The target is an ester cyclase from Actinomycetota, possibly a single domain of it: MSPEELRALVRRHIEAGFNLGDWTVCQETLADDYTAFYGADGEANVGRDEYVKACRFLRKSFPDVNITIEDLVVEGDKVVMRYTERGTLTGRGFLGIEPEGQAYAKPGTTVYRVADGRLAESWGVEDTLGWFRQLGKVPDLG

The starting binder is a nanobody (VHH): QVQLVESGGGLVQAGGSLRLSCAASGSISRYHVLGWYRQAPGKQRELVAAIEFFGYTNYADSVKGRFTLSRDNAKNTVYLQMNSLKPEDTAVYYCNVESEEEYWGQGTQVTVSS

Predicted complex (target, then binder):
């Protein structure tokens, strides 16, 4: 795939899939064996179906959740997405936090590996402390 | 349909410890939130501890440093380790899990005597 095609794949997954709540598009852009890695050394990881379910679940608390793509950098078979996620806690409570309309902006970075025209892996980091602070809760550190 | 069965409750002296267990009939790796709530007589049900899919946790201020939530995906079990128990911790403790739907256990009584 060309760099333009790689960028288009990520935009389709995010803008046509996740942002619009089109879970068919979201799932179609992911490889069957897609794996999302989070945390140090891949300590947390999930497959395609559980990842899509997590995205759907997030919308129950944040019905307006939206990812703005700030930058897309391509190198080889990888696409680096720098983004800002935004939402408002207006739906179901989140981790026992009551919905009072708390708005957040959560910056993050995800590295995608592309294989066979689909997203095969992702590695991401995001500002979780800032997220909980904006929701009115300081996260427990242990 | 998912069934949750709590165990490990009972009577304990103040300063003591208990470990609550919540066994799920299905895989807990499918749930996006796992947690414990409690309800004392005449009070509203309140959060004790919750953990979400990516490992973010929220503990009630009244239990921080004393209670620890954990999970064992191989055993489909959620645990609540309760240390330094106080009489005000007396309540029915409920296991809660969420995905597309929310499920609750039947509750286990914890009674802390002074």
């Amino acid at each position: 795939m060309s760099p333009e095609e790689l960028r288009a794949l990520v935009r389709r997954h995010i803008e046509a899939g996740f942002n619009l709540g089109d879970w068919t598009v979201c799932q179609e852009t992911l490889a069957d064996d897609y794996t999302a890695f989070y945390g140090a050394d891949g300590e947390a990881n999930v497959g395609r179906d559980e990842y899509v379910k997590a995205c759907r679940f997030l919308r129950k608390s944040f019905p307006d959740v939206n990812i703005t793509i700030e930058d897309l950098v391509v190198e080889g078979d990888k696409v680096v997405m720098r983004y800002t996620e935004r939402g408002t806690l207006t739906g179901r409570g989140f981790l026992g936090i009551e919905p009072e309309g708390q708005a957040y902006a959560k910056p993050g970075t995800t590295v995608y590996r592309v294989a066979d025209g689909r997203l095969a892996e992702s590695w991401g980091v995001e500002d979780t402390l800032g997220w909980f602070r904006q929701l009115g809760k300081v996260p427990d550190l242990g | 349909q998912v069934q949750l069965v709590e165990s490990g409750g009972g009577l304990v002296q103040a300063g003591g410890s208990l470990r609550l267990s919540c066994a799920a009939s299905g895989s807990i790796s499918r749930y996006h939130v796992l947690g414990w709530y409690r309800q004392a007589p005449g009070k509203q049900r309140e959060l004790v501890a919750a953990i979400e899919f990516f490992g973010y946790t929220n503990y009630a201020d009244s239990v921080k440093g004393r209670f620890t939530l954990s999970r064992d995906n191989a055993k489909n079990t959620v645990y609540l380790q309760m240390n330094s128990l106080k009489p005000e911790d007396t309540a029915v403790y409920y296991c809660n899990v969420e995905s597309e739907e929310e499920y609750w256990g039947q509750g286990t009584q914890v009674t802390v005597s002074s």

The site combines target helices bearing K53, R56, F57, W131 and F132, the strand residue Y38, and loops spanning R92 to I97 and K137 to D140. Residues are numbered sequentially along each chain, not by an antibody scheme. Every structure and binding outcome here is computed, and none comes from measurement. Each design modifies the working design, the best so far, which is initially the starting nanobody.

The first swap, E100N, replaces a CDR3 glutamate that forms a salt bridge with target R56 and a backbone hydrogen bond to target K60. The variant is predicted to bind less strongly than the working design. It has no reliable pose, but a neutral amide cannot supply the salt bridge, which may explain the loss.

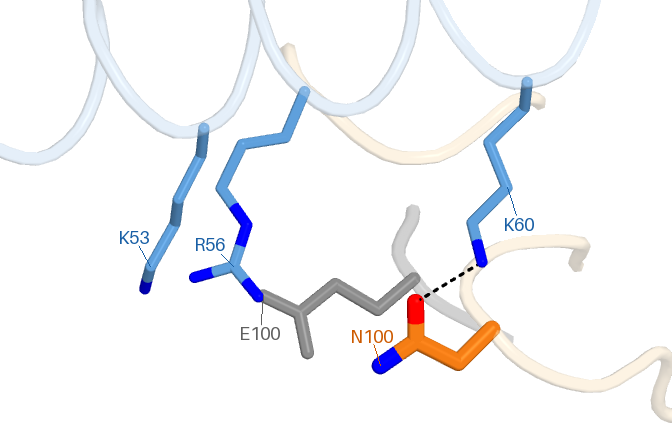
E100N, with the old side chain in gray, the new in orange, and target K53, R56 and K60 in blue. In every panel, a dashed line is a polar contact in that particular model; the text follows the consensus of the predictions, so the two can differ.

H32F+E52A changes a CDR1 histidine lying against target K53, A54 and F57, and a CDR2 glutamate against target L95. The variant performs better in prediction and becomes the working design. The pose shifts: binder F32 has no consistent partner, A52 retains target L95, and binder F54 and Y56 gain hydrophobic contacts. Removing a charge beside leucine plausibly helps, although neither swap is tested alone.

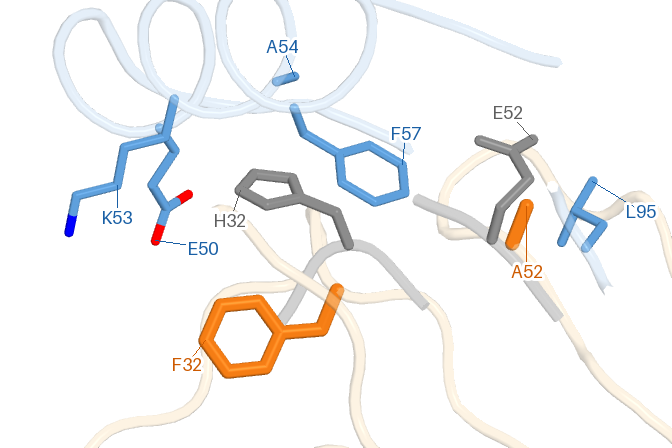
H32F+E52A with target E50, K53, A54, F57 and L95.

F54Y+E100Y alters a CDR2 ring resting on target T128, W131 and F132, and the glutamate now engaging target R56 and R92. The pair is predicted to hinder binding greatly, and its pose is uncertain. A hydroxyl among aromatic rings, the lost charge, or both could be responsible.

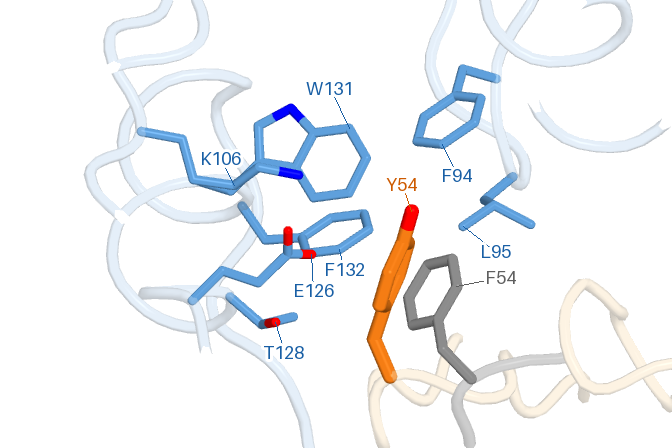
F54Y among target residues including F94, T128, W131 and F132.

Y31W+E98R replaces a CDR1 tyrosine contacting target V46 and A54, and a CDR3 glutamate grazing target F57, G93 and L95. Modelled binding is weaker than the working design's. No dependable pose separates the possible costs of a larger ring and of a positive charge near target R92.

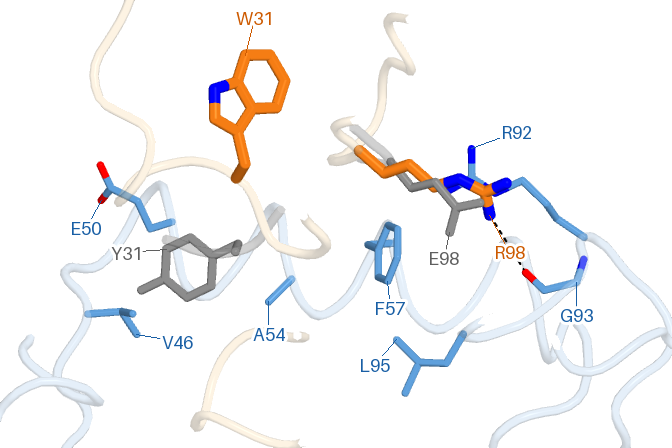
Y31W+E98R with target V46, A54, F57, R92 and their neighbours.

Y59F removes the hydroxyl from a CDR2 tyrosine lying against target D140. The variant is predicted to perform on par with the working design and is not carried forward. Binder F59 makes no lasting contact, and a shifted pose exchanges some partners of binder F54 and Y56, so gains may offset losses.

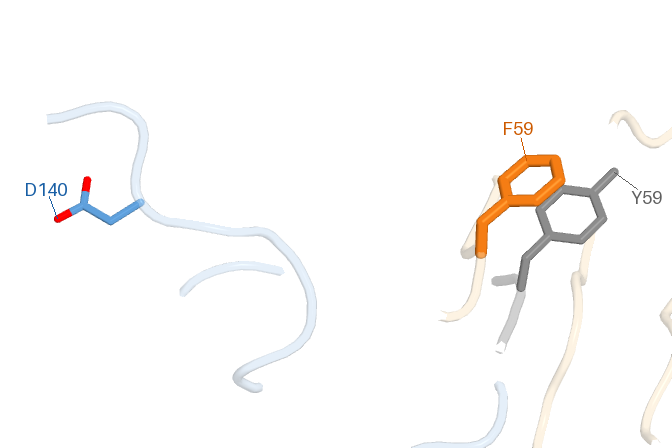
Y59F beside target D140.

E100H replaces the CDR3 glutamate that pairs with target R56 and bonds through its backbone to target R92. The swap is expected to hinder binding severely. The new contacts cannot be assigned with confidence, but histidine, like asparagine and tyrosine, lacks the negative charge that probably suits these arginines.

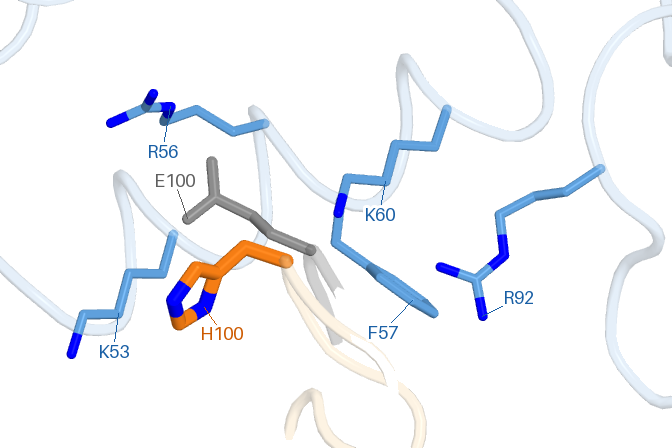
E100H with target K53, R56, F57, K60 and R92.

Y56F+E102Q changes a CDR2 tyrosine touching target L95, F132 and P139, and a CDR3 glutamate touching target R92. The variant is computed to bind more strongly and becomes the working design. Both new residues keep those partners, while binder Y59 gains a backbone hydrogen bond to target K137. Phenylalanine may better suit its nonpolar surroundings, but the two contributions cannot be separated.

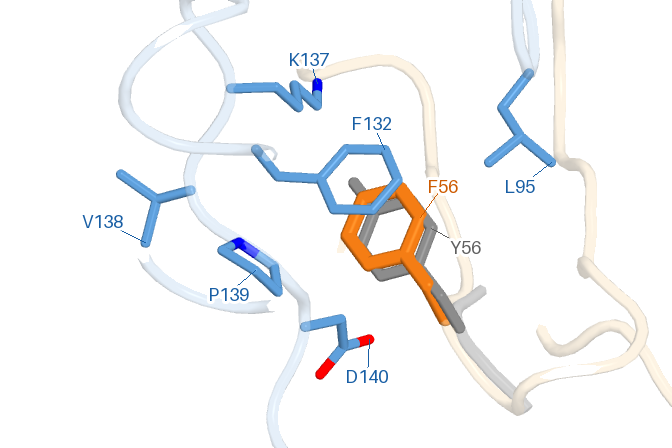
Y56F with target L95, F132 and K137 to D140.

V33L enlarges a CDR1 valine seated against target F57 and L95. In prediction, the variant performs worse than the working design. Leucine touches the same two residues, so the contacts leave the loss unexplained; the space may simply fit valine better.

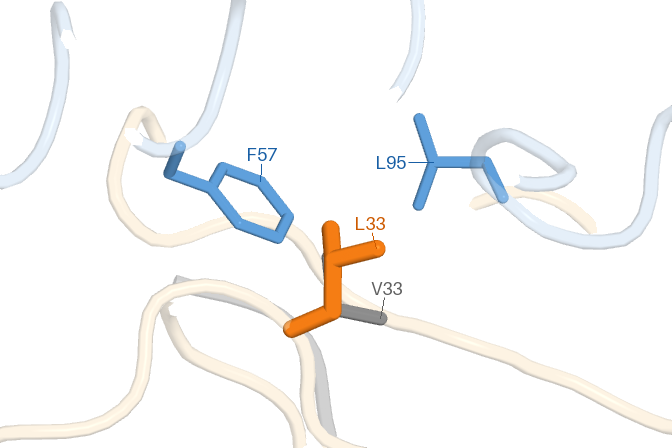
V33L beside target F57 and L95.

I51V shortens a CDR2 isoleucine that only brushes target L95. The swap is predicted to help binding and joins the working design. Valine makes the same marginal contact, which offers no explanation for the gain.

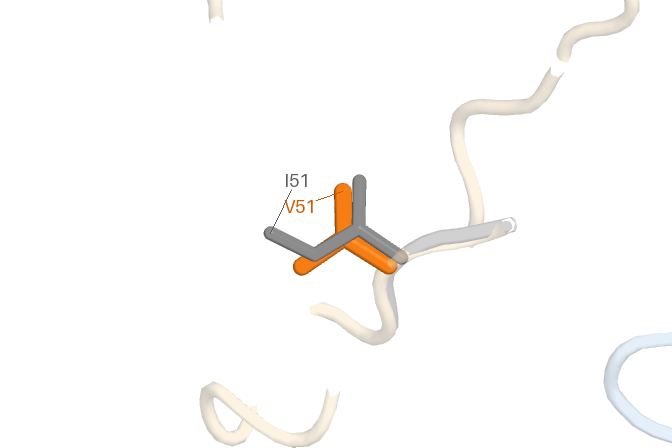
I51V, with no target residue close enough to be drawn.

N58E replaces a CDR2 asparagine that hydrogen bonds to target K137 and to the backbone of target L95. Predicted binding is far weaker than the working design's. Glutamate forms a salt bridge with K137, but the backbone bond disappears, as does the contact between binder A50 and target L95. The new charge pair apparently cannot compensate for a looser hold on that loop.

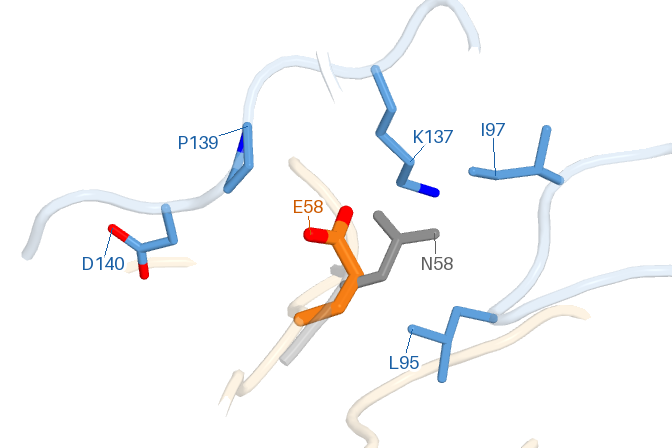
N58E with target L95, I97, K137, P139 and D140.

S99D changes a CDR3 serine whose backbone hydrogen bonds to target R92. The variant is modelled as performing better and becomes the working design. Aspartate keeps that bond and adds no contact, so the reason is uncertain, although extra negative charge may complement this basic region.

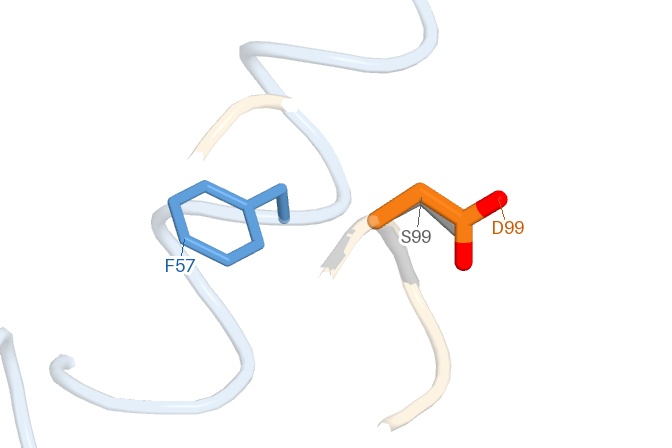
S99D near target F57.

F56R replaces the CDR2 ring lying on target F132 and P139. For this binder, the swap is predicted to hinder binding greatly. Arginine retains F132 but loses P139, and nearby contacts, including that of binder F53 with target Y38, also lapse. A flexible, charged side chain probably covers this hydrophobic patch poorly.

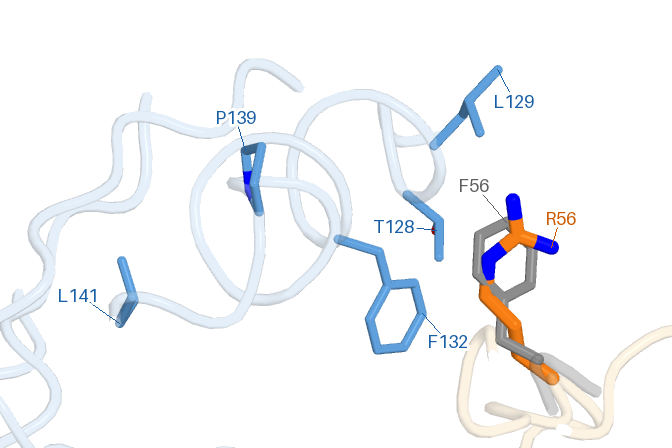
F56R with target T128, L129, F132, P139 and L141.

F32Y+Y59F alters a CDR1 ring, by now settled against target K53, A54 and F57, and a CDR2 tyrosine skimming target K137. The variant is expected to bind far less strongly than the working design. Binder Y32 adds a hydrogen bond to the backbone of target E50 and binder F59 grazes target D140, but binder F54 loses target W131 and F132. That lost packing may be the cost. The earlier neutrality of Y59F casts suspicion on F32Y, though in a different background.

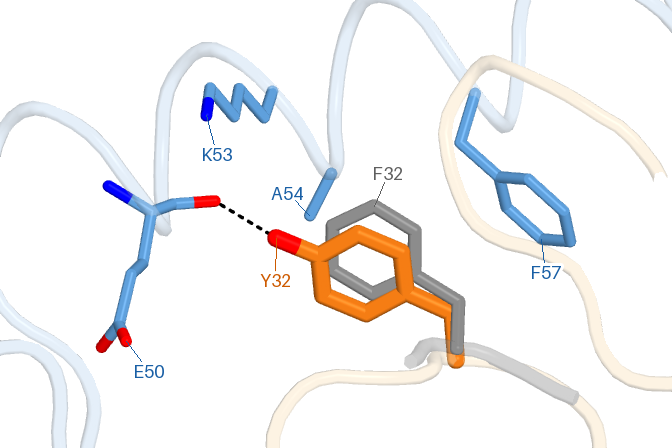
F32Y with target E50, K53, A54 and F57.

F54M+N58H replaces the CDR2 ring nestled among target F94, T128, W131 and F132, and the asparagine bonded to the backbone of target L95. Predicted performance is far worse than the working design's. Methionine only skims target E126 and T128, while histidine keeps target K137 without the backbone bond. Binder A50 also leaves target L95, and binder E98 loses a salt bridge with target R92. Either swap could contribute.

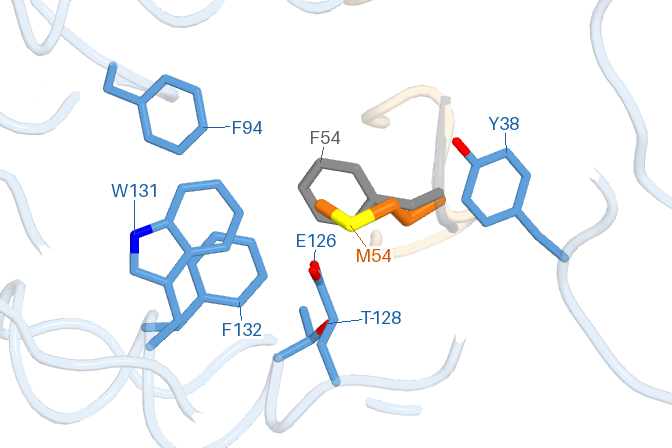
F54M with target Y38, F94, E126, T128, W131 and F132.

N58P changes only that asparagine, which both bonds to target L95 and rests on target K137. The swap is computed to hinder binding. Proline scarcely reaches K137, and the same contacts of binder A50 and E98 vanish. All three replacements at this position lose the bond to L95, suggesting that asparagine's precise geometry matters.

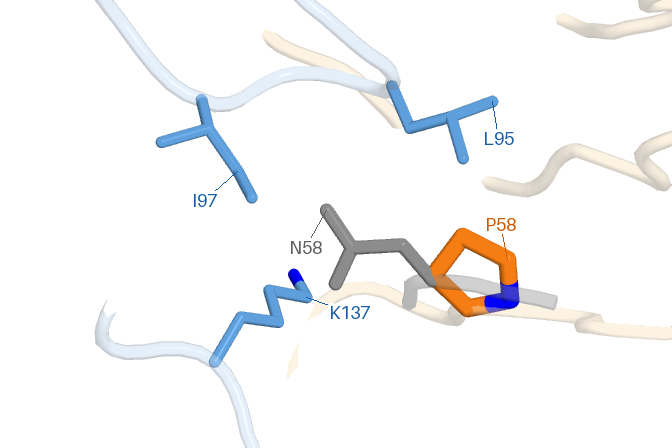
N58P with target L95, I97 and K137.

V33P+F56D replaces the CDR1 valine against target F57 and L95, and the CDR2 ring against target F132 and P139. The variant is predicted to bind far less strongly than the working design. In a shifted pose, proline keeps only F57, while aspartate hydrogen bonds to target T128 but approaches the similarly charged target E126. Lost hydrophobic contact and repulsion are both plausible causes.

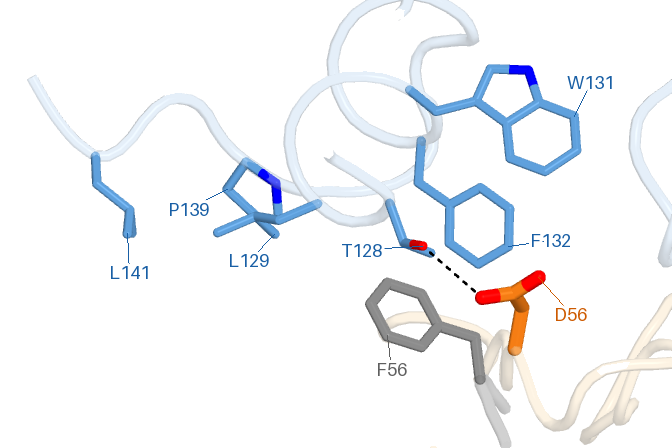
F56D with target T128, W131, F132, P139 and their neighbours.

The best design overall carries H32F+I51V+E52A+Y56F+S99D+E102Q and is predicted to bind far better than the starting nanobody, with a confidently modelled interface.

Its sequence is: QVQLVESGGGLVQAGGSLRLSCAASGSISRYFVLGWYRQAPGKQRELVAAVAFFGFTNYADSVKGRFTLSRDNAKNTVYLQMNSLKPEDTAVYYCNVEDEEQYWGQGTQVTVSS

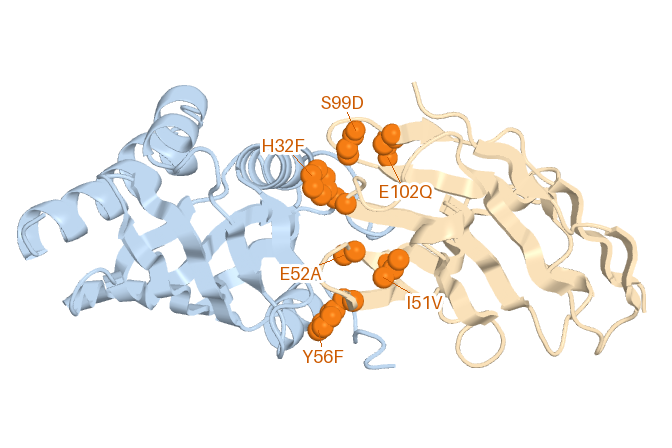
The final complex, with the target in pale blue, the binder in pale orange, and side chains that differ from the start as orange spheres.

Against this target, the predictions favor a hydrophobic face on CDR1 and CDR2 alongside an acidic CDR3. Phenylalanine suits binder position 32 against target K53, A54 and F57, position 54 among target F94, W131 and F132, and position 56 against target F132 and P139, while binder F53 covers target Y38. Around target L95, they favor small nonpolar binder residues (V33, A50 and A52), with binder N58 bonding to the loop's backbone. Binder E98, D99 and E100 supply negative charge near target R92 and R56, although neutral glutamine serves at position 102. Valine is preferred at binder position 51 for reasons the contacts do not reveal.

The predictions disfavor removing the charge of binder E100, replacing N58, enlarging V33 or placing a charge at position 56. Tyrosine at 32 and tyrosine or methionine at 54 also look unfavorable, though only paired swaps support this. A new salt bridge or hydrogen bond is not enough to improve predicted binding in the designs where it displaces packing on target L95 or on the aromatic patch around target F132.